# Fitting a minibinder to a bacterial HIT domain-containing protein

This site on a bacterial HIT domain-containing protein mixes greasy side chains with charged groups and exposed backbone. A binder has to cover the nonpolar surface while compensating any polar groups it takes out of water.

Target: MDFLFTPWRRQYVVEGARETGCVFCRLAEQPDDQLLAGEHWYLALNAYPYCSGGVMLISRTHKSWLGELPAAALAELTPLLARVEAALRRAYRPEGMNLGINFGVAGGAGIPGHLHVHLLPRWGGDTNFMTTVGGLRIVPEDPAESFARLAAALAADATA

Starting minibinder, 81 residues: SNFDDLMSDGEISDPIAMPGKEGGIDILILARFDGNNIFLRARVPKDGSSAITVEPLDPDDTISESLKQKIKDAIEEVLNQ

A model of the two together, with the target as the first chain:
């Protein structure tokens, strides 16, 4: 079973370490690494070698499930997804796209303690979405080029 | 893999690959060292043959050179696949 983004996780039972031990919480404090900063979400490029062009909308709230998020975060999500979809279409002109959330270790979540939403551009003949996020490769692009391309596409979004 | 071994042993967790600020990739990693959670940034140069660096995000944090080297070796293993 090949999982390229180490989706299997140990359960943590460590009081007081949960938020200090979360890379997505820490990344929320790194604005230079973010493609887009919303009020309740931020956008990051998934640069792990096998997910070319994939992005993650990451909740600023350290929760595992959608129902645990504040109502304002849920309300912000759909407009952000539409904006990110448009930017990916502009930047990559994909033939299709996957949008999905993996909940929990059994659902294939790489970081099951912190909710994140995947968006992945697709082309005919590539591998399917579950295989891609679960461990198969797509044609790589230099991550710095991907960041610059998506940043430009997001900035142009003011005309959309 | 050496990365999987480090994660199974609890020495590191949750690697997140990001675009490198100087090209290549950066990897944000949570390390467990001496009872503390320490966030690391590994910098993997674009050409793949230059030295990988592993440093704490907070300059006041420290980890052993042994753990840094283990992480560097694990990243090199993944890159050579």
């Amino acid at each position: 079973m090949d999982f390229l983004f180490t989706p299997w996780r140990r359960q943590y039972v460590v009081e007081g370490a949960r938020e200090t031990g979360c890379v997505f919480c820490r990344l929320a404090e790194q604005p230079d690494d973010q493609l887009l900063a919303g009020e309740h979400w931020y956008l990051a490029l998934n640069a792990y070698p096998y997910c070319s062009g994939g992005v993650m909308l990451i909740s600023r709230t350290h929760k595992s499930w959608l129902g645990e998020l504040p109502a304002a975060a849920l309300a912000e999500l759909t407009p952000l997804l539409a904006r990110v979809e448009a930017a990916l279409r502009r930047a990559y002109r994909p033939e299709g796209m996957n949008l999905g959330i993996n909940f929990g270790v059994a659902g294939g979540a790489g970081i099951p303690g912190h909710l994140h939403v995947h968006l992945l551009p697709r082309w005919g003949g590539d591998t399917n979405f579950m295989t891609t996020v679960g461990g198969l490769r797509i044609v790589p692009e230099d991550p710095a080029e991907s960041f610059a391309r998506l940043a430009a596409a997001l900035a142009a979004d003011a005309t959309a | 893999s050496n990365f999987d071994d480090l994660m199974s042993d609890g020495e590191i967790s949750d690697p997140i690959a990001m675009p490198g600020k100087e090209g290549g990739i950066d990897i944000l990693i949570l390390a467990r060292f001496d009872g503390n959670n320490i966030f690391l940034r590994a910098r993997v140069p674009k050409d793949g043959s230059s030295a990988i660096t592993v440093e704490p995000l907070d300059p006041d944090d420290t980890i052993s050179e042994s753990l840094k080297q283990k992480i560097k070796d694990a990243i090199e293993e993944v890159l050579n696949q």

Every structure and binding verdict here comes from computation, not measurement. Each mutant is built on the best design so far, the baseline, and substitutions always refer to the binder.

## The binder's sheet and the surface around target V23

The first mutant, with D14E, F39V and L57E, should bind about as avidly as the starting design. On strand 1, the longer E14 leaves target V23 and reaches F24 and G110 while keeping I111. On strand 3, V39 covers less than the phenylalanine, and loop residue 57 stays against target R26. The binder shifts, exchanging contacts without a net gain, so nothing is kept.

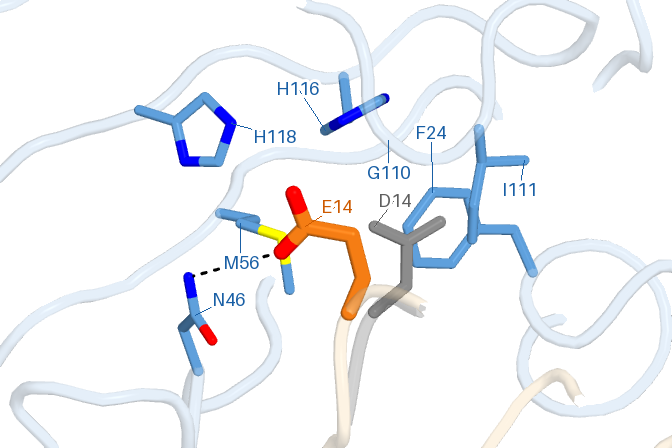
D14E near target F24, G110 and I111, with the old side chain gray, the new one orange and target residues blue. These views use one predicted model apiece and draw its polar contacts as dashes; the discussion ignores those that don't recur across predictions.

After F39V and S49P, the binder is predicted to bind more tightly. Valine gives up target T20 but still meets G21, C22, V23 and R26, so an aromatic ring seems unnecessary here. Position 49 has no lasting target contact either way, though proline may stiffen its loop. Neither substitution is tested alone, and both enter the baseline.

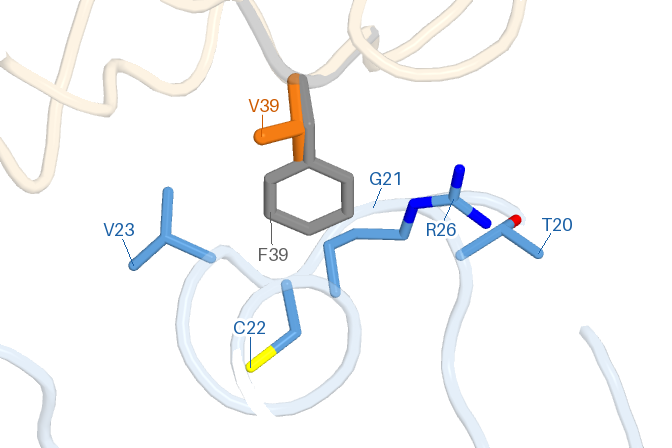
F39V beside target T20, G21, C22, V23 and R26.

With D14E, L30H and L57E, the binder is predicted to hold the target about as firmly as the baseline does. E14 gains a hydrogen bond to target H116. On strand 2, where leucine merely rests on target G21, H30 hydrogen-bonds to that backbone and touches V23 and I111. However, E57 only grazes target R26, and the shifted binder loses the backbone bond from its A17 to target A47. These effects may cancel, and the baseline stands.

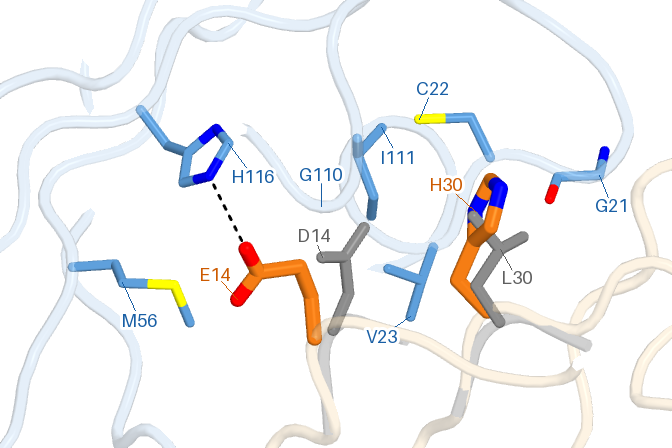
D14E and L30H with target G21, V23, I111 and H116.

The binder with M18A, L28V and N36D should bind far less avidly, and it has no reliable modelled placement. In the baseline, M18 lies against target L27 and D33, L28 covers target V23 and L27, and N36 makes no persistent contact. Shortening both hydrophobic side chains plausibly uncovers target L27, although the new aspartate could also contribute.

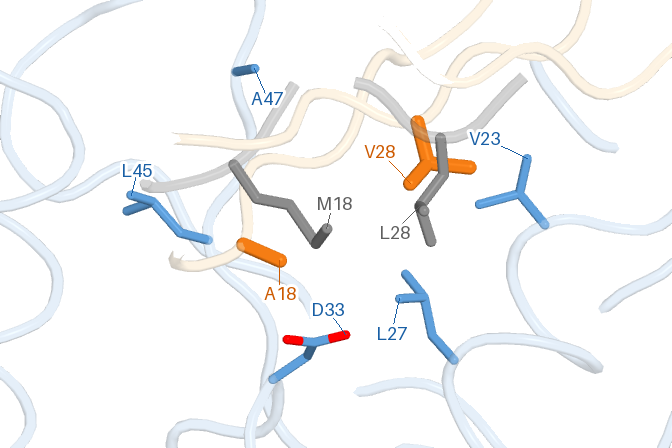
M18A and L28V near target V23, L27 and D33.

## The target backbone at G21 and A47

After L30H and L57E, the binder is expected to bind about as before. H30 again bonds to the backbone of target G21, and E57 adds a salt bridge to target R26, which leucine could only lean on. The binder shifts here too, losing the bond between its A17 and target A47, which may offset the new polar contacts. The pair is not adopted.

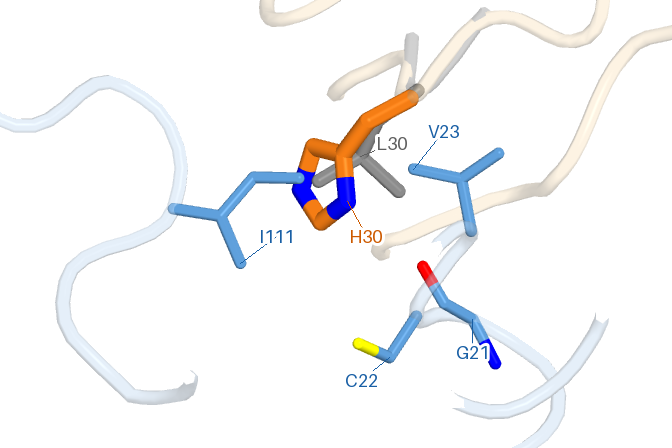
L30H beside target G21, C22, V23 and I111.

With P15A and L30H, the binder is expected to hold the target much less firmly. No dependable complex emerges. P15, on strand 1, has no stable target contact in the baseline, so its contacts do not explain the drop. Removing proline may change the strand's preferred shape.

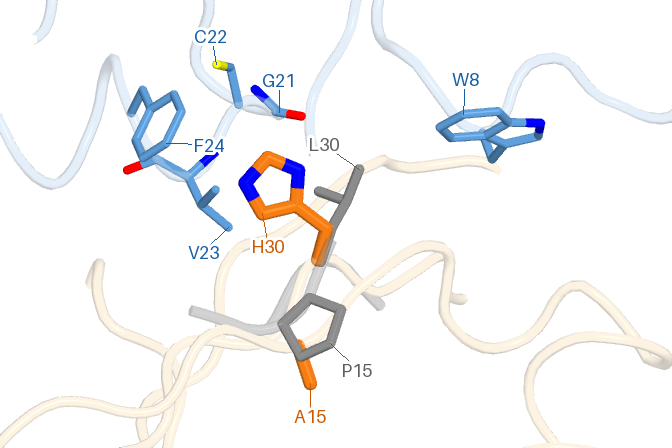
P15A and L30H with target W8, G21, V23 and F24.

The mutant carrying D14E and P15A should bind far less avidly than the baseline. D14 touches target I111 beforehand, but the new arrangement is too uncertain to read. P15A is common to this mutant and the previous one, suggesting that it is poorly tolerated with these partners.

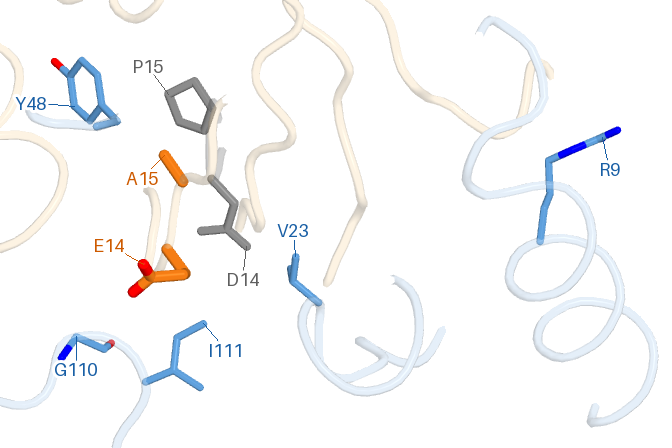
D14E and P15A with target V23, Y48, G110 and I111.

After P15A, L30H and L57E together, the binder is predicted to bind much more tightly, and all three enter the baseline. A15 now makes a backbone hydrogen bond with target A47, replacing the one from A17. H30 bonds to the backbone of target G21 and V23 while nestling against C22, V23 and I111. E57 lies along target R26 and hydrogen-bonds to Q30. The shift also brings F3, D4 and M7 of the binder's first helix onto target Y48.

The substitutions evidently depend on each other: without P15A the prediction is level, and without L57E it is far worse. Alanine restores a backbone NH and frees the strand, which may pay off only when other contacts steady the shifted position. The bond to target A47 is unlikely to be the whole explanation, since P15 also makes one in the first mutant.

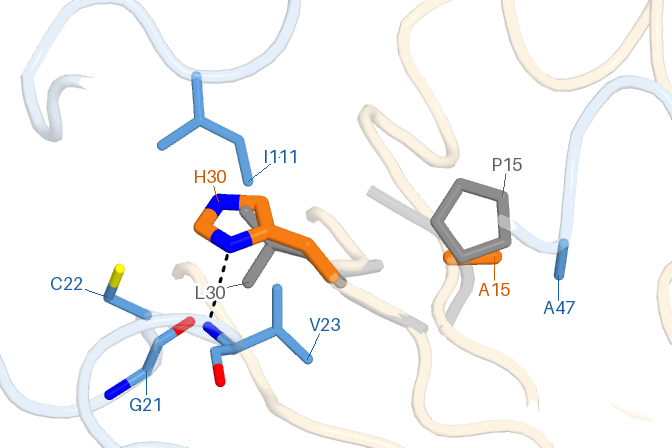
P15A and L30H with target G21, V23, A47 and I111.

## The pocket at target F24 and H116

With M7Q, D14K and N37L, the binder is predicted to grip far less firmly, and it finds no convincing position. In the baseline, M7 rests on target Y48, D14 on target F24 and I111, and N37 on target G21. Lysine reverses a charge near the target's histidines, while glutamine makes an aromatic ring's partner more polar. Either could hurt, as could the leucine.

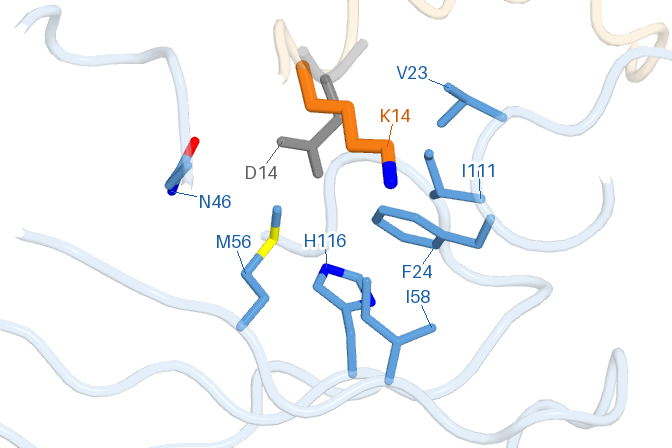
D14K near target F24, N46, I111 and H116.

The binder with E11L, D14E and S66E should bind more avidly, and it becomes the baseline. With its extra methylene, E14 keeps target F24 and I111, adds G110 and hydrogen-bonds to H116. Positions 11 and 66 have no lasting target contact before or after. That makes D14E the most visible explanation, but it is not isolated here, and earlier mutants containing it bring no gain.

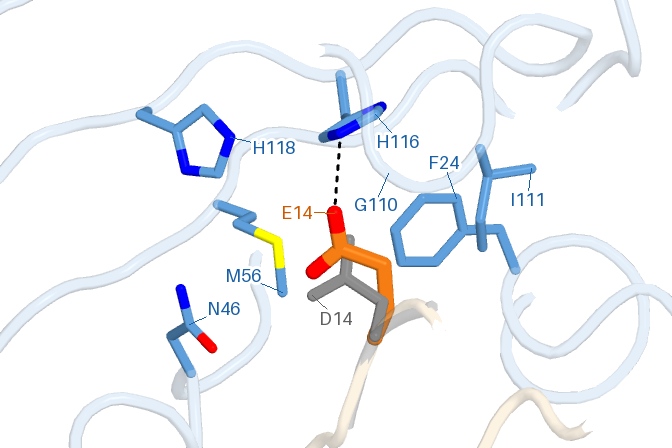
D14E among target F24, G110, I111 and H116.

## The target's V23 and L27 patch and its borders

After V39W and R41Y, the binder is expected to bind much more loosely, with no trustworthy structure to inspect. V39 fits against target G21, C22, V23 and R26, whereas R41 only brushes target Q30 and D33. Phenylalanine is accommodated at 39 in the starting design, but tryptophan may be too large for the present arrangement. Losing a positive charge near target D33 may matter too.

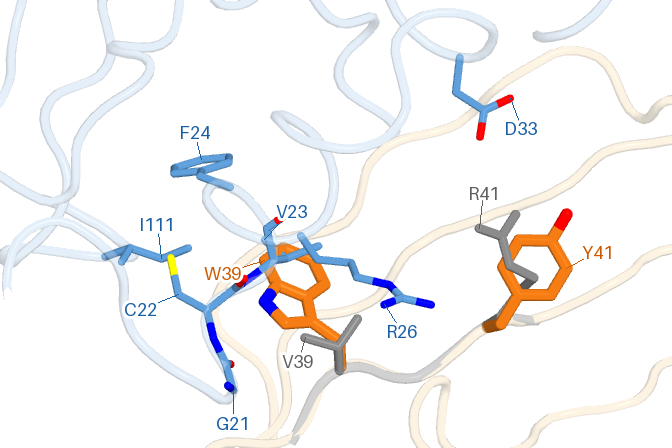
V39W and R41Y near target G21, V23, R26 and D33.

With I16V, M18D and H30Y, the computed hold on the target is far weaker, and the binder's placement is unresolved. Valine trims the side chain covering target V23, F24 and L27. Aspartate puts a negative charge where methionine touches target D33. Tyrosine probably cannot reproduce histidine's hydrogen bonds to the target backbone. The three liabilities cannot be separated.

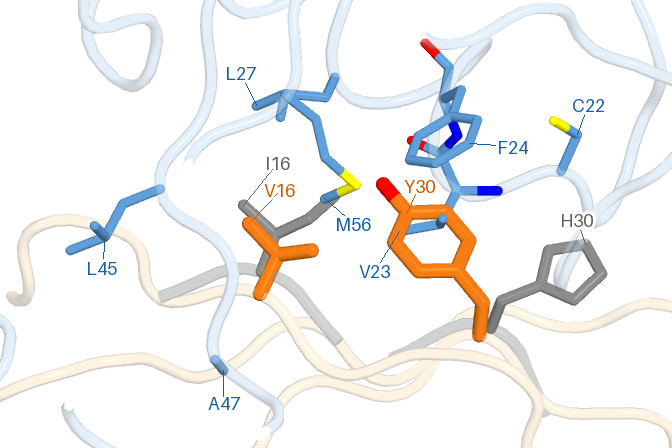
I16V and H30Y with target C22, V23, F24 and L27.

The mutant with E14H and A17L should bind less avidly than the baseline. Local contacts do not explain this: H14 keeps glutamate's partners, including target H116, and L17 keeps the backbone bond to target L45 and the contacts with A47 and P143. Farther away, binder I25 leaves target D142 and binder Q81 leaves target G135, perhaps because the bulkier residues subtly alter the fit.

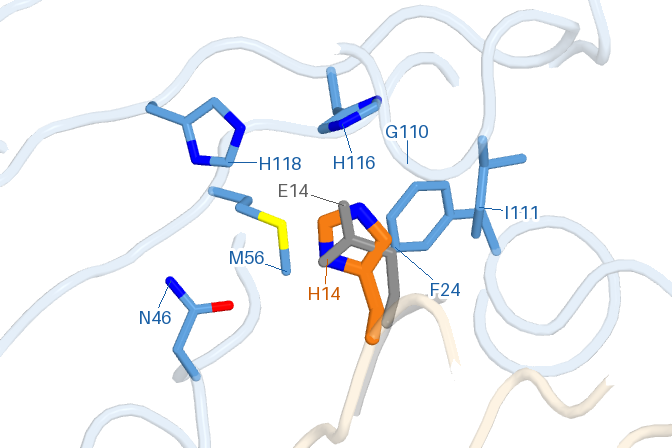
E14H among target F24, G110, I111 and H116.

After L28K, L79T and Q81M, the binder is predicted to bind far more loosely, and no credible complex is modelled. L28 covers target V23 and L27, where burying lysine's charge would be costly. That seems the likeliest cause, since L79 only skims target Y50 and R137, and Q81 meets target G135 from the chain's end. Still, threonine could also unsettle the binder's second helix.

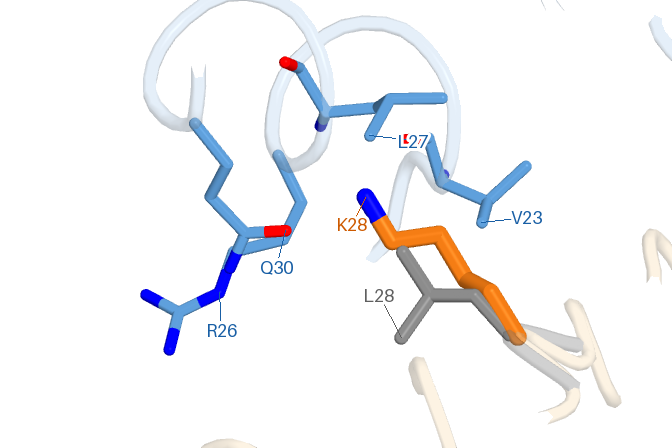
L28K beside target V23, R26, L27 and Q30.

With S13P, E14F and P19A, the binder is expected to hold on much less firmly, and it lacks a well-defined position. In the baseline, S13 hydrogen-bonds to the backbone of target G110, E14 bonds to target H116, and P19 sits against target F147. The substitutions remove a hydroxyl, a carboxylate and a nonpolar ring, plausibly loosening both ends of strand 1.

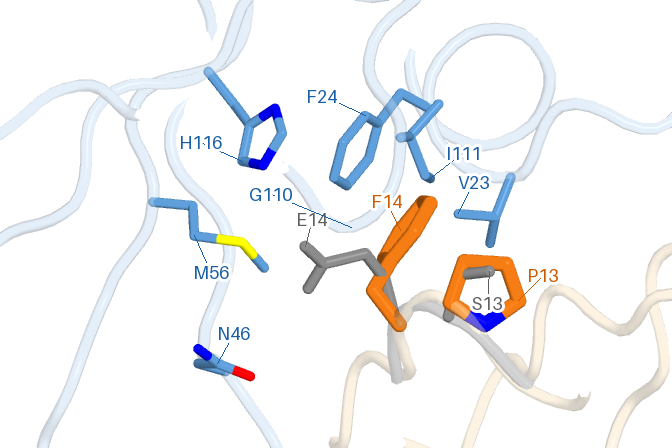
S13P and E14F near target F24, G110, I111 and H116.

## The whole interface

The best design overall carries E11L, D14E, P15A, L30H, F39V, S49P, L57E and S66E, and is predicted to bind far more tightly than the start.

Final sequence: SNFDDLMSDGLISEAIAMPGKEGGIDILIHARFDGNNIVLRARVPKDGPSAITVEPEDPDDTISEELKQKIKDAIEEVLNQ

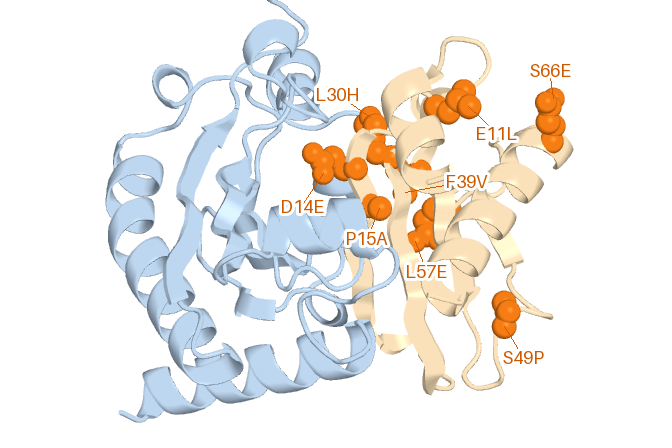
The final complex, with the target pale blue, the binder pale orange and side chains that differ from the start as orange spheres.

The predictions favor a binder strand that pairs with the backbone of target A47 and L45, using small residues at binder positions 15 and 17. Beside it, they favor hydrophobic I16 and L28 over target V23 and L27, with a compact valine at 39. At the margins, binder M18 meets target D33, binder P19 meets target F147, and the first helix covers target Y48.

The favored polar residues each have a specific partner: histidine at 30 for the backbone of target G21 and V23, glutamate at 57 for target R26, and glutamate at 14 for target H116. Binder A15, H30 and E57 are best treated as a set, since the gain appears only in the mutant combining them.

The warnings all come from combined substitutions, so each is tentative. The predictions disfavor shortening or charging binder positions 16, 18 and 28, placing tyrosine at 30 or tryptophan at 39, and replacing the acid at 14 with a basic or aromatic side chain.